Side-chain choices in a minibinder against a RelE/ParE family toxin

The target was a type II toxin-antitoxin system RelE/ParE family toxin from Bacteroidales: MKVFIDKDVHASIEDFYDIALSIHRALDEQTVINKVNRLYEAMEALGHYARIYPLARLKKEWIEKEYREFICEDFHFAYQIYTLPDGQEIVRIHDACHSLIYHE

The starting design was a helical minibinder of 78 residues: QKAFIEFDLKQLEILLKVAAKVDGKAKEMAEELYELYVSGKISYEEFRKRATPILLYINKNGSPEVRKEFDEYANKLQ

Predicted complex (target, then binder):
């Protein structure tokens, strides 16, 4: 399946690590680049097994929206599978939230 | 909550079956995850966090045939 990533997902990742780099003296840019690369790798790979993750069970907003959830590194991702008018199935990643903000 | 546990067990069974066809490292990671979760040693959130790297490993290191089998099993979970 092709994977589409909402702008809010990109923003959530960027905003979190921009703040983290400004606050934490031990965190360097290369470490952040490596972590972000792993996040995008996981999002892209989701198209191969999107049905293996369940509906969200933790965050109320995601449960109410009936999103599926997966976790990679310290980020939680909300997504769903959609069928386009031509019958093609796609994955759309709607939201992302770091574990520190997620309020589990 | 039995439906949640039943889904998680089905996912773990798929993971074990496919990982064993990839290599010994994948098999060991899946077996460890299975034991930790079933015995209650890790939380649901920790289970999900650890499952993703194993899925990525299978997707990268599995043969085309193994990856196709994985996709087919995953589609049957829902």
């Amino acid at each position: 399946m092709k994977v589409f990533i909402d702008k809010d997902v990109h923003a959530s990742i960027e905003d979190f690590y921009d703040i983290a780099l400004s606050i934490h003296r031990a965190l360097d840019e290369q470490t952040v680049i490596n972590k972000v690369n792993r996040l995008y790798e996981a999002m892209e790979a989701l198209g191969h097994y999107a049905r293996i993750y369940p509906l969200a069970r933790l965050k109320k907003e995601w449960i109410e929206k009936e999103y599926r959830e997966f976790i990679c590194e310290d980020f939680h991702f909300a997504y769903q599978i959609y069928t386009l008018p031509d019958g093609q199935e796609i994955v759309r990643i709607h939201d992302a939230c770091h574990s520190l903000i997620y309020h589990e | 909550q039995k439906a949640f546990i039943e889904f998680d067990l089905k996912q773990l069974e798929i993971l074990l079956k496919v990982a064993a066809k990839v290599d010994g490292k994948a098999k060991e990671m899946a077996e460890e995850l299975y034991e930790l979760y079933v015995s209650g040693k890790i939380s649901y959130e920790e289970f999900r966090k650890r499952a993703t790297p194993i899925l990525l490993y299978i997707n990268k290191n599995g043969s085309p045939e193994v990856r196709k089998e994985f996709d087919e099993y995953a589609n049957k979970l829902q």

The site centred on the target's Y49, I52, Y53 and P54, with R57 and L58 further along the loop and I71 and C72 on a nearby strand. The binder met this surface with helices 1, 3 and 4. All structures and outcomes here were computed, and none was measured in a laboratory. Each round altered the best design so far and was compared with it.

Round 1 changed L to Y at position 56, where the leucine on binder helix 3 had rested against the target's A42. Predicted affinity was lower. The variant could not be placed reliably on the target, so crowding by the larger ring was only a possible explanation. Leucine stayed.

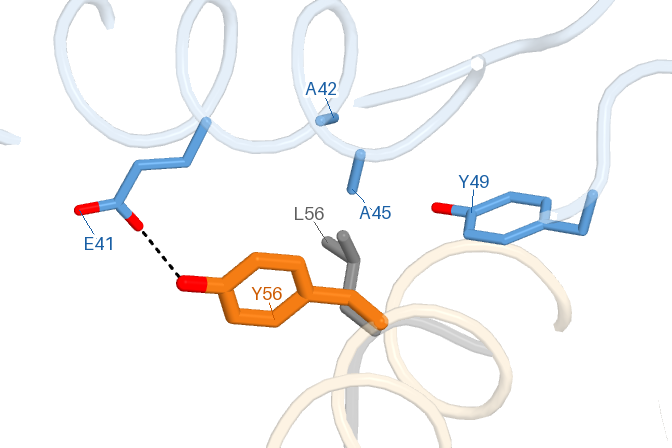
L to Y at position 56, with the old side chain gray, the new one orange, and target residues E41, A42, A45 and Y49 blue. Here and below, any dashes link polar atoms that lie close in one sampled model; the text follows the consensus of the predictions, so the two can differ.

Round 2 changed E to H at position 45 in helix 3, where glutamate had touched and hydrogen bonded to the target's H76. The result was a predicted loss. Histidine bonded to the target's H76 and S99 and touched its I71, while binder L77 left target I52. The negative charge may have mattered in a way that hydrogen bonds could not replace.

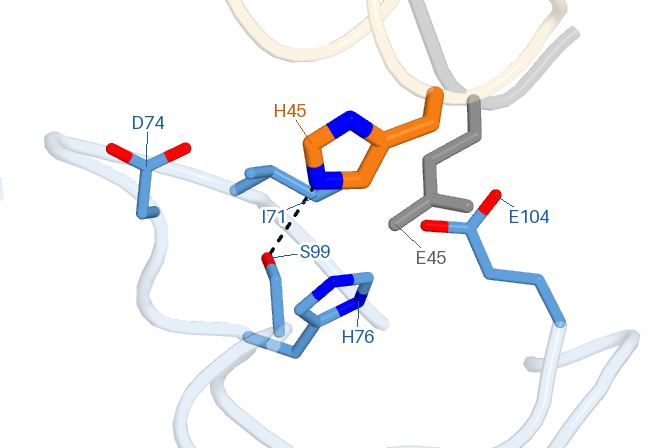
E to H at position 45, near target I71, H76 and S99.

Round 3 changed R to Q at position 48 in helix 3. The arginine had lain against the target's P54 and I71, close to its R57. This was predicted to strengthen binding greatly, and the mutation was carried forward. Glutamine kept the packing without the positive charge, which probably relieved repulsion from R57. Binder I14 also gained contact with target I52, and binder Y44 with target P54, although binder Q11 lost its hydrogen bond to the I52 backbone.

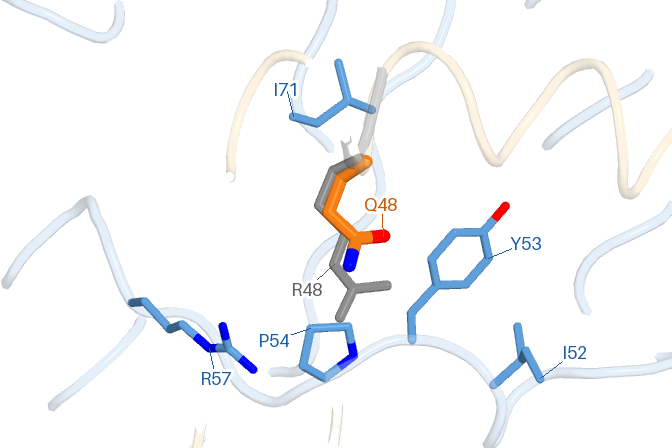
R to Q at position 48, among target P54, R57 and I71.

Round 4 changed Q to Y at position 11 in helix 1, where glutamine had sat against the target's I52. Predicted affinity was much lower. No dependable model of the complex emerged, leaving it uncertain whether the ring was simply too bulky.

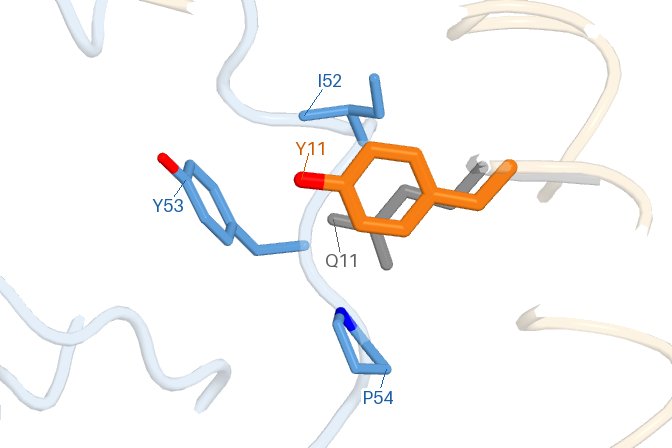
Q to Y at position 11, beside target I52, Y53 and P54.

Round 5 changed D to K at position 71 in helix 4, reversing the charge of a residue that had leaned on the target's H48. A predicted gain followed, and lysine was retained alongside binder Q48. It only grazed H48, while binder Q78 formed a hydrogen bond to target R68. The benefit may have come from altered charge or a small shift of the helix, since the lysine's own contact explained little.

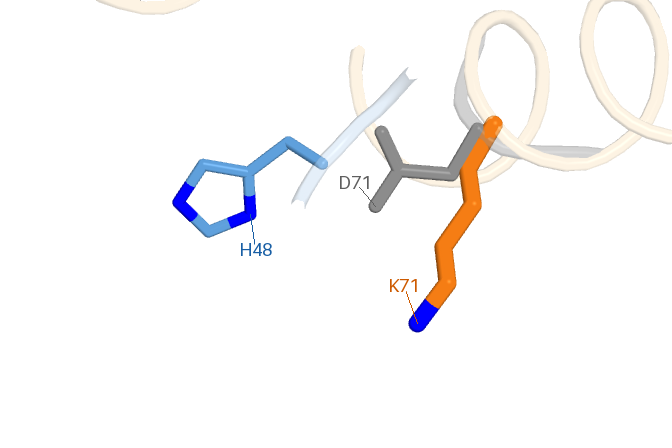
D to K at position 71, next to target H48.

Round 6 changed N to S at position 59 in helix 3, where asparagine had contacted the target's H48 and Y49. Predicted affinity was about the same, and asparagine stayed. The shorter serine reached only Y49, and binder Q78 now bonded to target R68 through a backbone atom. The contact with H48 therefore seemed dispensable.

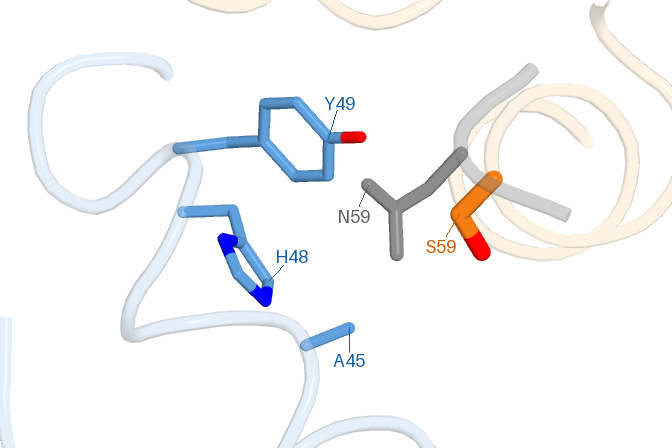
N to S at position 59, near target A45, H48 and Y49.

Round 7 changed Q to I at position 11, replacing the glutamine against the target's I52. This brought a large predicted loss. Isoleucine still touched I52, and binder F70 joined it, but binder I14 fell away. Binder Q48 slid from target P54 to Y53, and binder A74 left target Y49. The hydrophobic replacement appeared to disturb the fit of its neighbours.

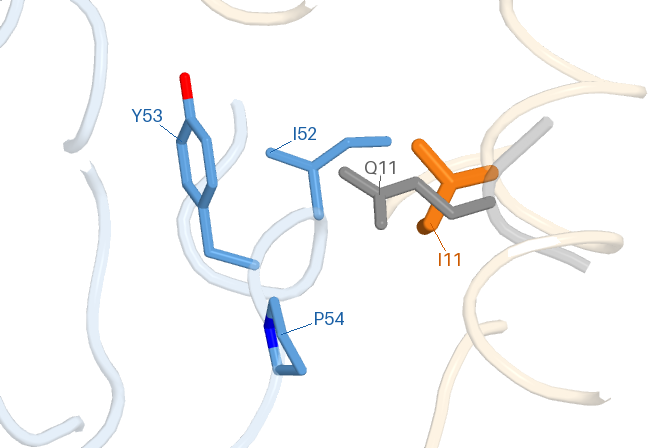
Q to I at position 11, beside target I52, Y53 and P54.

Round 8 changed L to W at position 56, where leucine now contacted the target's E41 and A42. It was predicted to weaken binding sharply. Tryptophan spread across the target's R38, A42 and C72. Binder E45 gained a hydrogen bond to target H103 but left target L58, and binder A74 left target Y49. Taken with the tyrosine result, this suggested that a large ring here kept the helix from seating well.

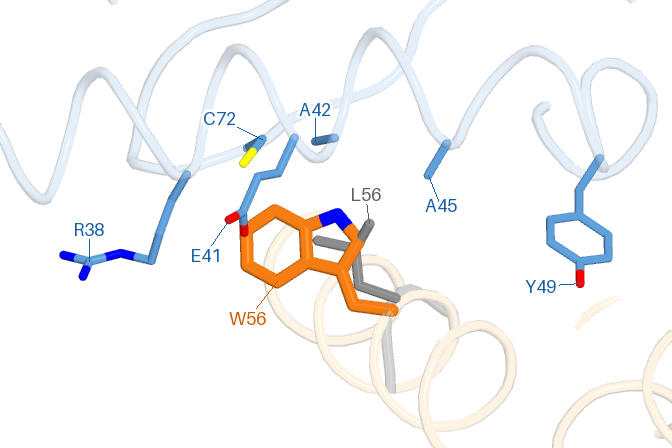
L to W at position 56, among target R38, E41, A42 and C72.

Round 9 changed I to F at position 14 in helix 1, another residue resting on the target's I52. Predicted affinity was far lower. Phenylalanine kept that contact, but binder A74 lost its own with I52. Binder Q78 also released target R68, while binder E45 bonded to target H103. The ring may have crowded the group of side chains surrounding I52.

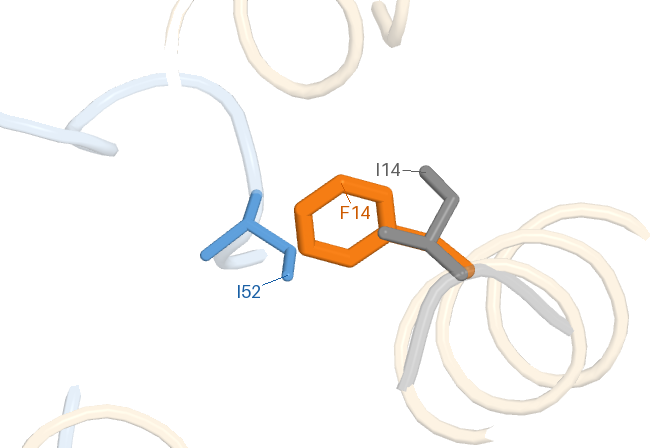
I to F at position 14, against target I52.

Round 10 combined Q to F at position 11 with N to F at position 59. The glutamine had touched the target's I52, and the asparagine its H48 and Y49. The pair gave a large predicted loss. Both rings kept those partners, but binder F70 replaced binder I14 on target I52, and binder E45 left target L58. Earlier results made position 11 a suspect, though neither mutation was tested alone.

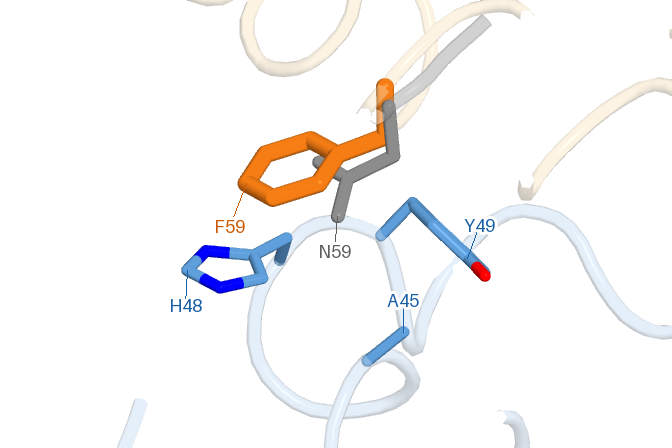
N to F at position 59, near target A45, H48 and Y49.

Round 11 changed Q to L at position 11, again at the contact with the target's I52. Binding was predicted to weaken greatly. Leucine held I52, but the binder's I14, Q48 and A74 lost the same contacts as with isoleucine. New contacts from binder E45 to target I71 and H103, and from binder Q48 to target Y53, did not compensate. Leucine is close to glutamine in size, so polarity or shape probably mattered as well as bulk.

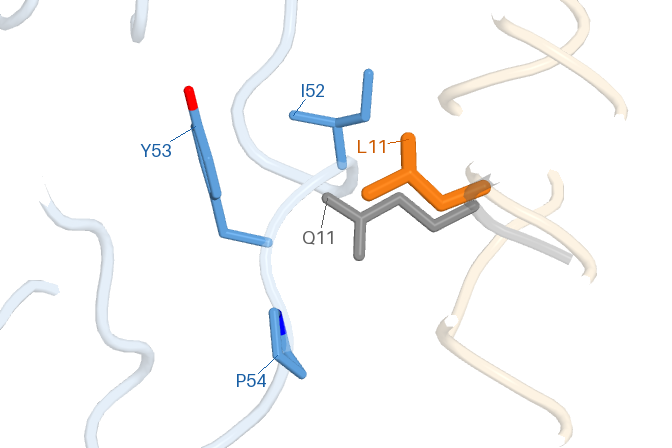
Q to L at position 11, beside target I52, Y53 and P54.

Round 12 changed K to V at position 49 in helix 3. The lysine had lain along the target's I71 and formed a salt bridge with its D74. Predicted affinity was lower. Valine preserved the packing but had no charge to offer D74, the likeliest cause. The hydrogen bond from binder Q78 to target R68 also disappeared.

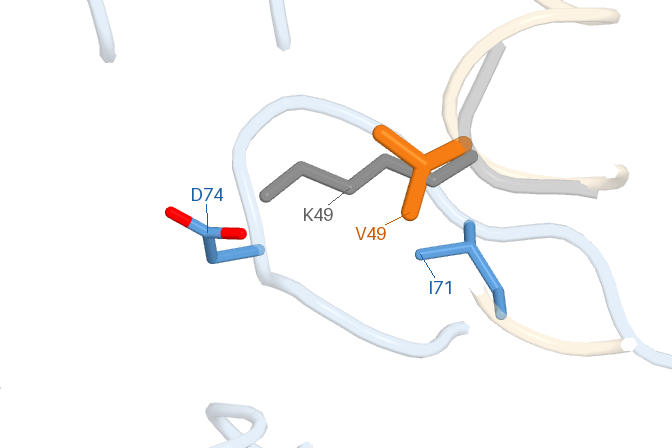
K to V at position 49, near target I71 and D74.

Round 13 changed T to V at position 52 in helix 3. Threonine had hydrogen bonded to the target's Y53 and I71 backbone while touching its C72. The predicted loss was large. Valine sat against Y53 and C72 without either bond, although binder E45 gained one to target H103. Valine has nearly the shape of threonine, with a methyl in place of the hydroxyl, so the comparison pointed strongly to that hydroxyl.

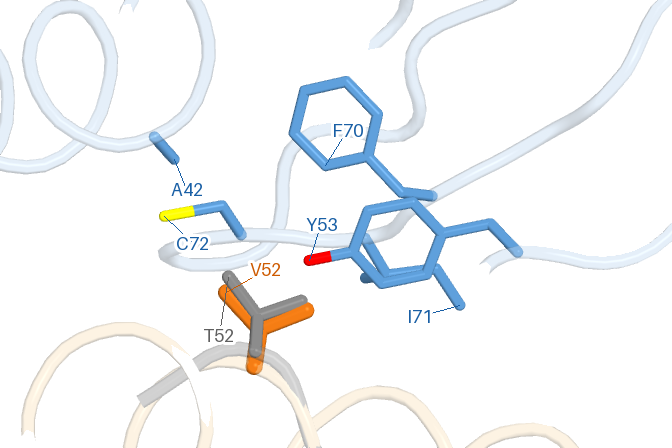
T to V at position 52, among target Y53, I71 and C72.

Round 14 combined D to E at position 8 in helix 1 with T to Y at position 52. The aspartate had formed a salt bridge with the target's R57, and the threonine had engaged its Y53, I71 and C72. Predicted affinity was much lower, and the binder's placement was too uncertain to read contacts. Tyrosine probably could not fit where threonine had, but the share due to position 8 remained unknown.

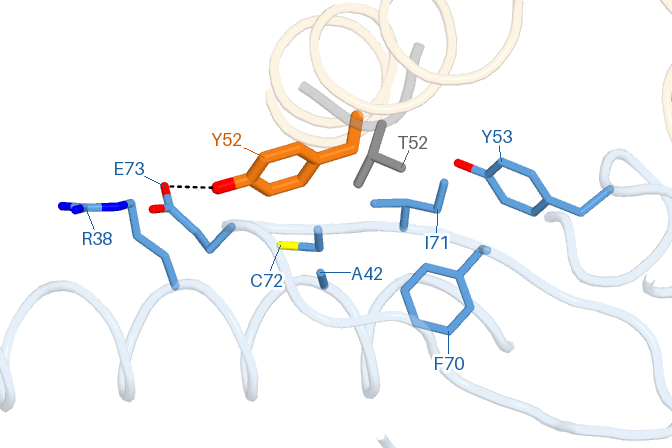
T to Y at position 52, with target residues including Y53, I71 and C72.

Round 15 changed F to D at position 4 in helix 1, which had met the target's R57 through packing and a backbone hydrogen bond. Predicted affinity was essentially unchanged, so phenylalanine stayed. Aspartate kept both interactions and added a salt bridge to R57, while binder Q78 lost its bond to target R68. The new charge pair may only have offset the missing ring.

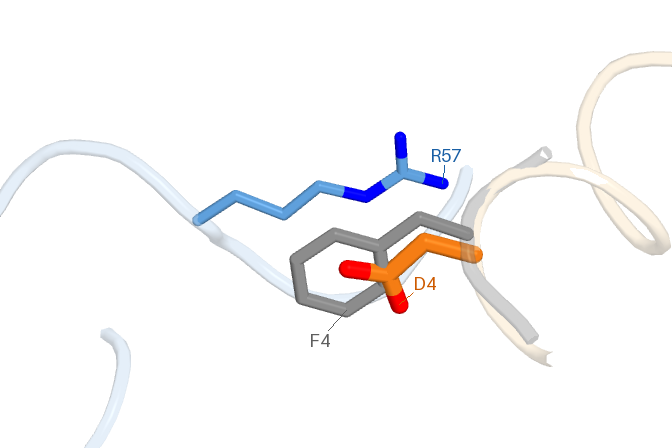
F to D at position 4, next to target R57.

Round 16 combined Q to N at position 1 with A to V at position 74. The terminal glutamine had made no lasting target contact, while the alanine in helix 4 had touched the target's Y49 and I52. Predicted affinity was higher, and both mutations were carried forward. Asparagine likewise found no stable partner, whereas valine kept the old contacts and added target R51. Binder Q78 lost its bond to target R68. Fuller packing by valine was the plausible reason, though it was not tested separately.

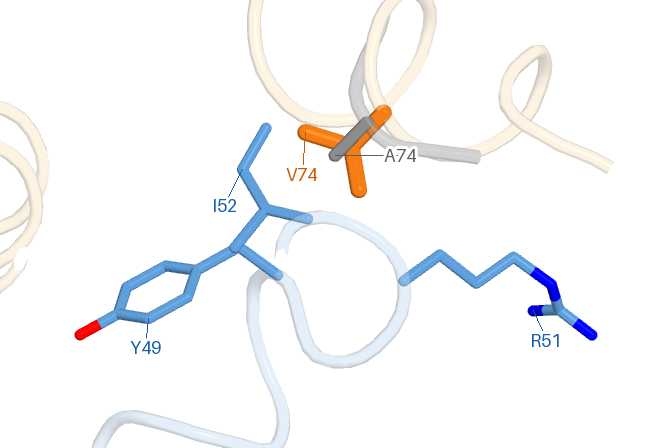
A to V at position 74, among target Y49, R51 and I52.

Round 17 combined T to I at position 52 with N to W at position 59. The threonine had bonded to the target's Y53 and I71 backbone, and the asparagine had rested on its H48 and Y49. Together they were predicted to weaken binding severely, and no trustworthy arrangement of the complex resulted. Loss of the hydroxyl could have been enough, as with valine, but tryptophan may have contributed.

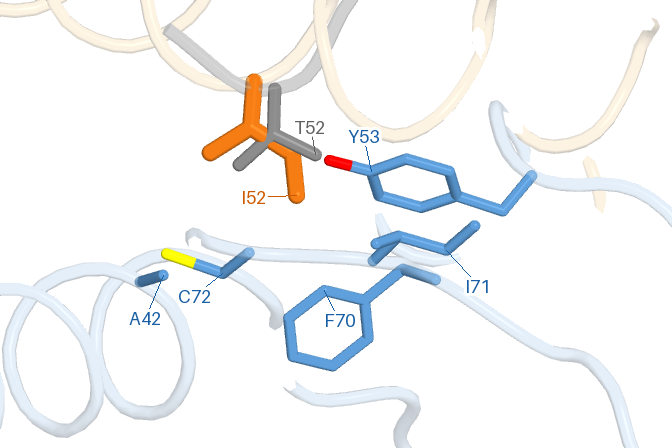
T to I at position 52, laid onto the earlier design's pose, near target Y53, I71 and C72.

Round 18 changed Y to L at position 73 in helix 4, where tyrosine had no persistent contact with the target. There was no clear predicted gain or loss, and tyrosine stayed. Leucine did not engage the target either. Binder N59 gained a hydrogen bond to target Y49 but left target H48, binder L55 left target I52, and binder K60 lost its salt bridge to target E41. These shifts apparently cancelled or mattered little.

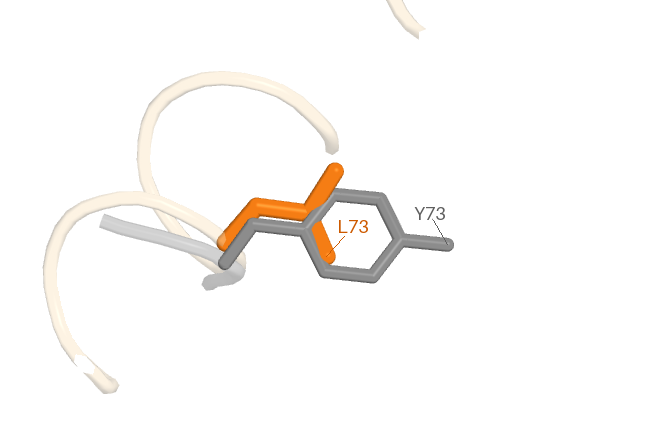
Y to L at position 73, with no target residue close enough to draw.

The best design overall came from round 16. It carried Q to N at position 1, R to Q at 48, D to K at 71 and A to V at 74. Its interface was modelled with confidence, and its predicted affinity was far higher than that of the start.

Its sequence was: NKAFIEFDLKQLEILLKVAAKVDGKAKEMAEELYELYVSGKISYEEFQKRATPILLYINKNGSPEVRKEFKEYVNKLQ

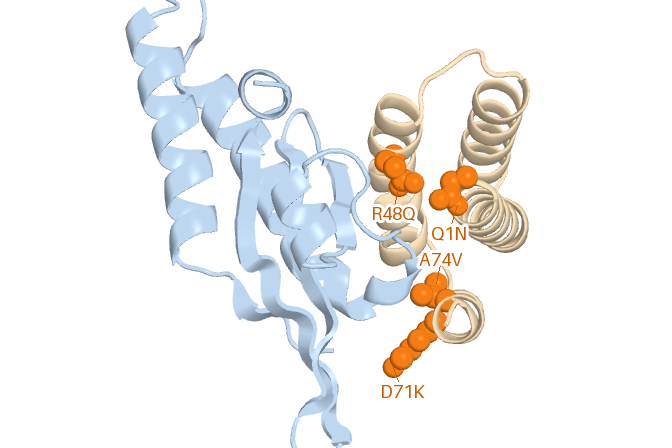
The whole final complex, with the target pale blue, the binder pale orange, and side chains that differ from the start as orange spheres.

The predictions favored a binder whose helix 3 matched the target's polar groups closely. Threonine at position 52 supplied a compact hydroxyl for the target's Y53 and I71 backbone. Neutral glutamine at 48 avoided a positive charge beside target R57, lysine at 49 paired with target D74, and glutamate at 45 bonded to target H76 and H103. At position 56, leucine suited the surface around target A42 better than a large ring.

Around the target's I52, the predictions favored moderate aliphatic side chains, with isoleucine at binder position 14 and probably valine at 74, beside a polar glutamine at 11. Lysine was preferred to aspartate at 71. Binder F7, Y44, L55, F70 and L77 supplied further packing, and binder D8 paired with target R57, though none of these was varied alone. Binder positions 4, 59 and 73 tolerated the single mutations tried. The choices to avoid, by these predictions, were arginine at 48, removal of the charges at 45 and 49, replacement of threonine at 52, hydrophobic residues at 11, and aromatic bulk at 14 or 56.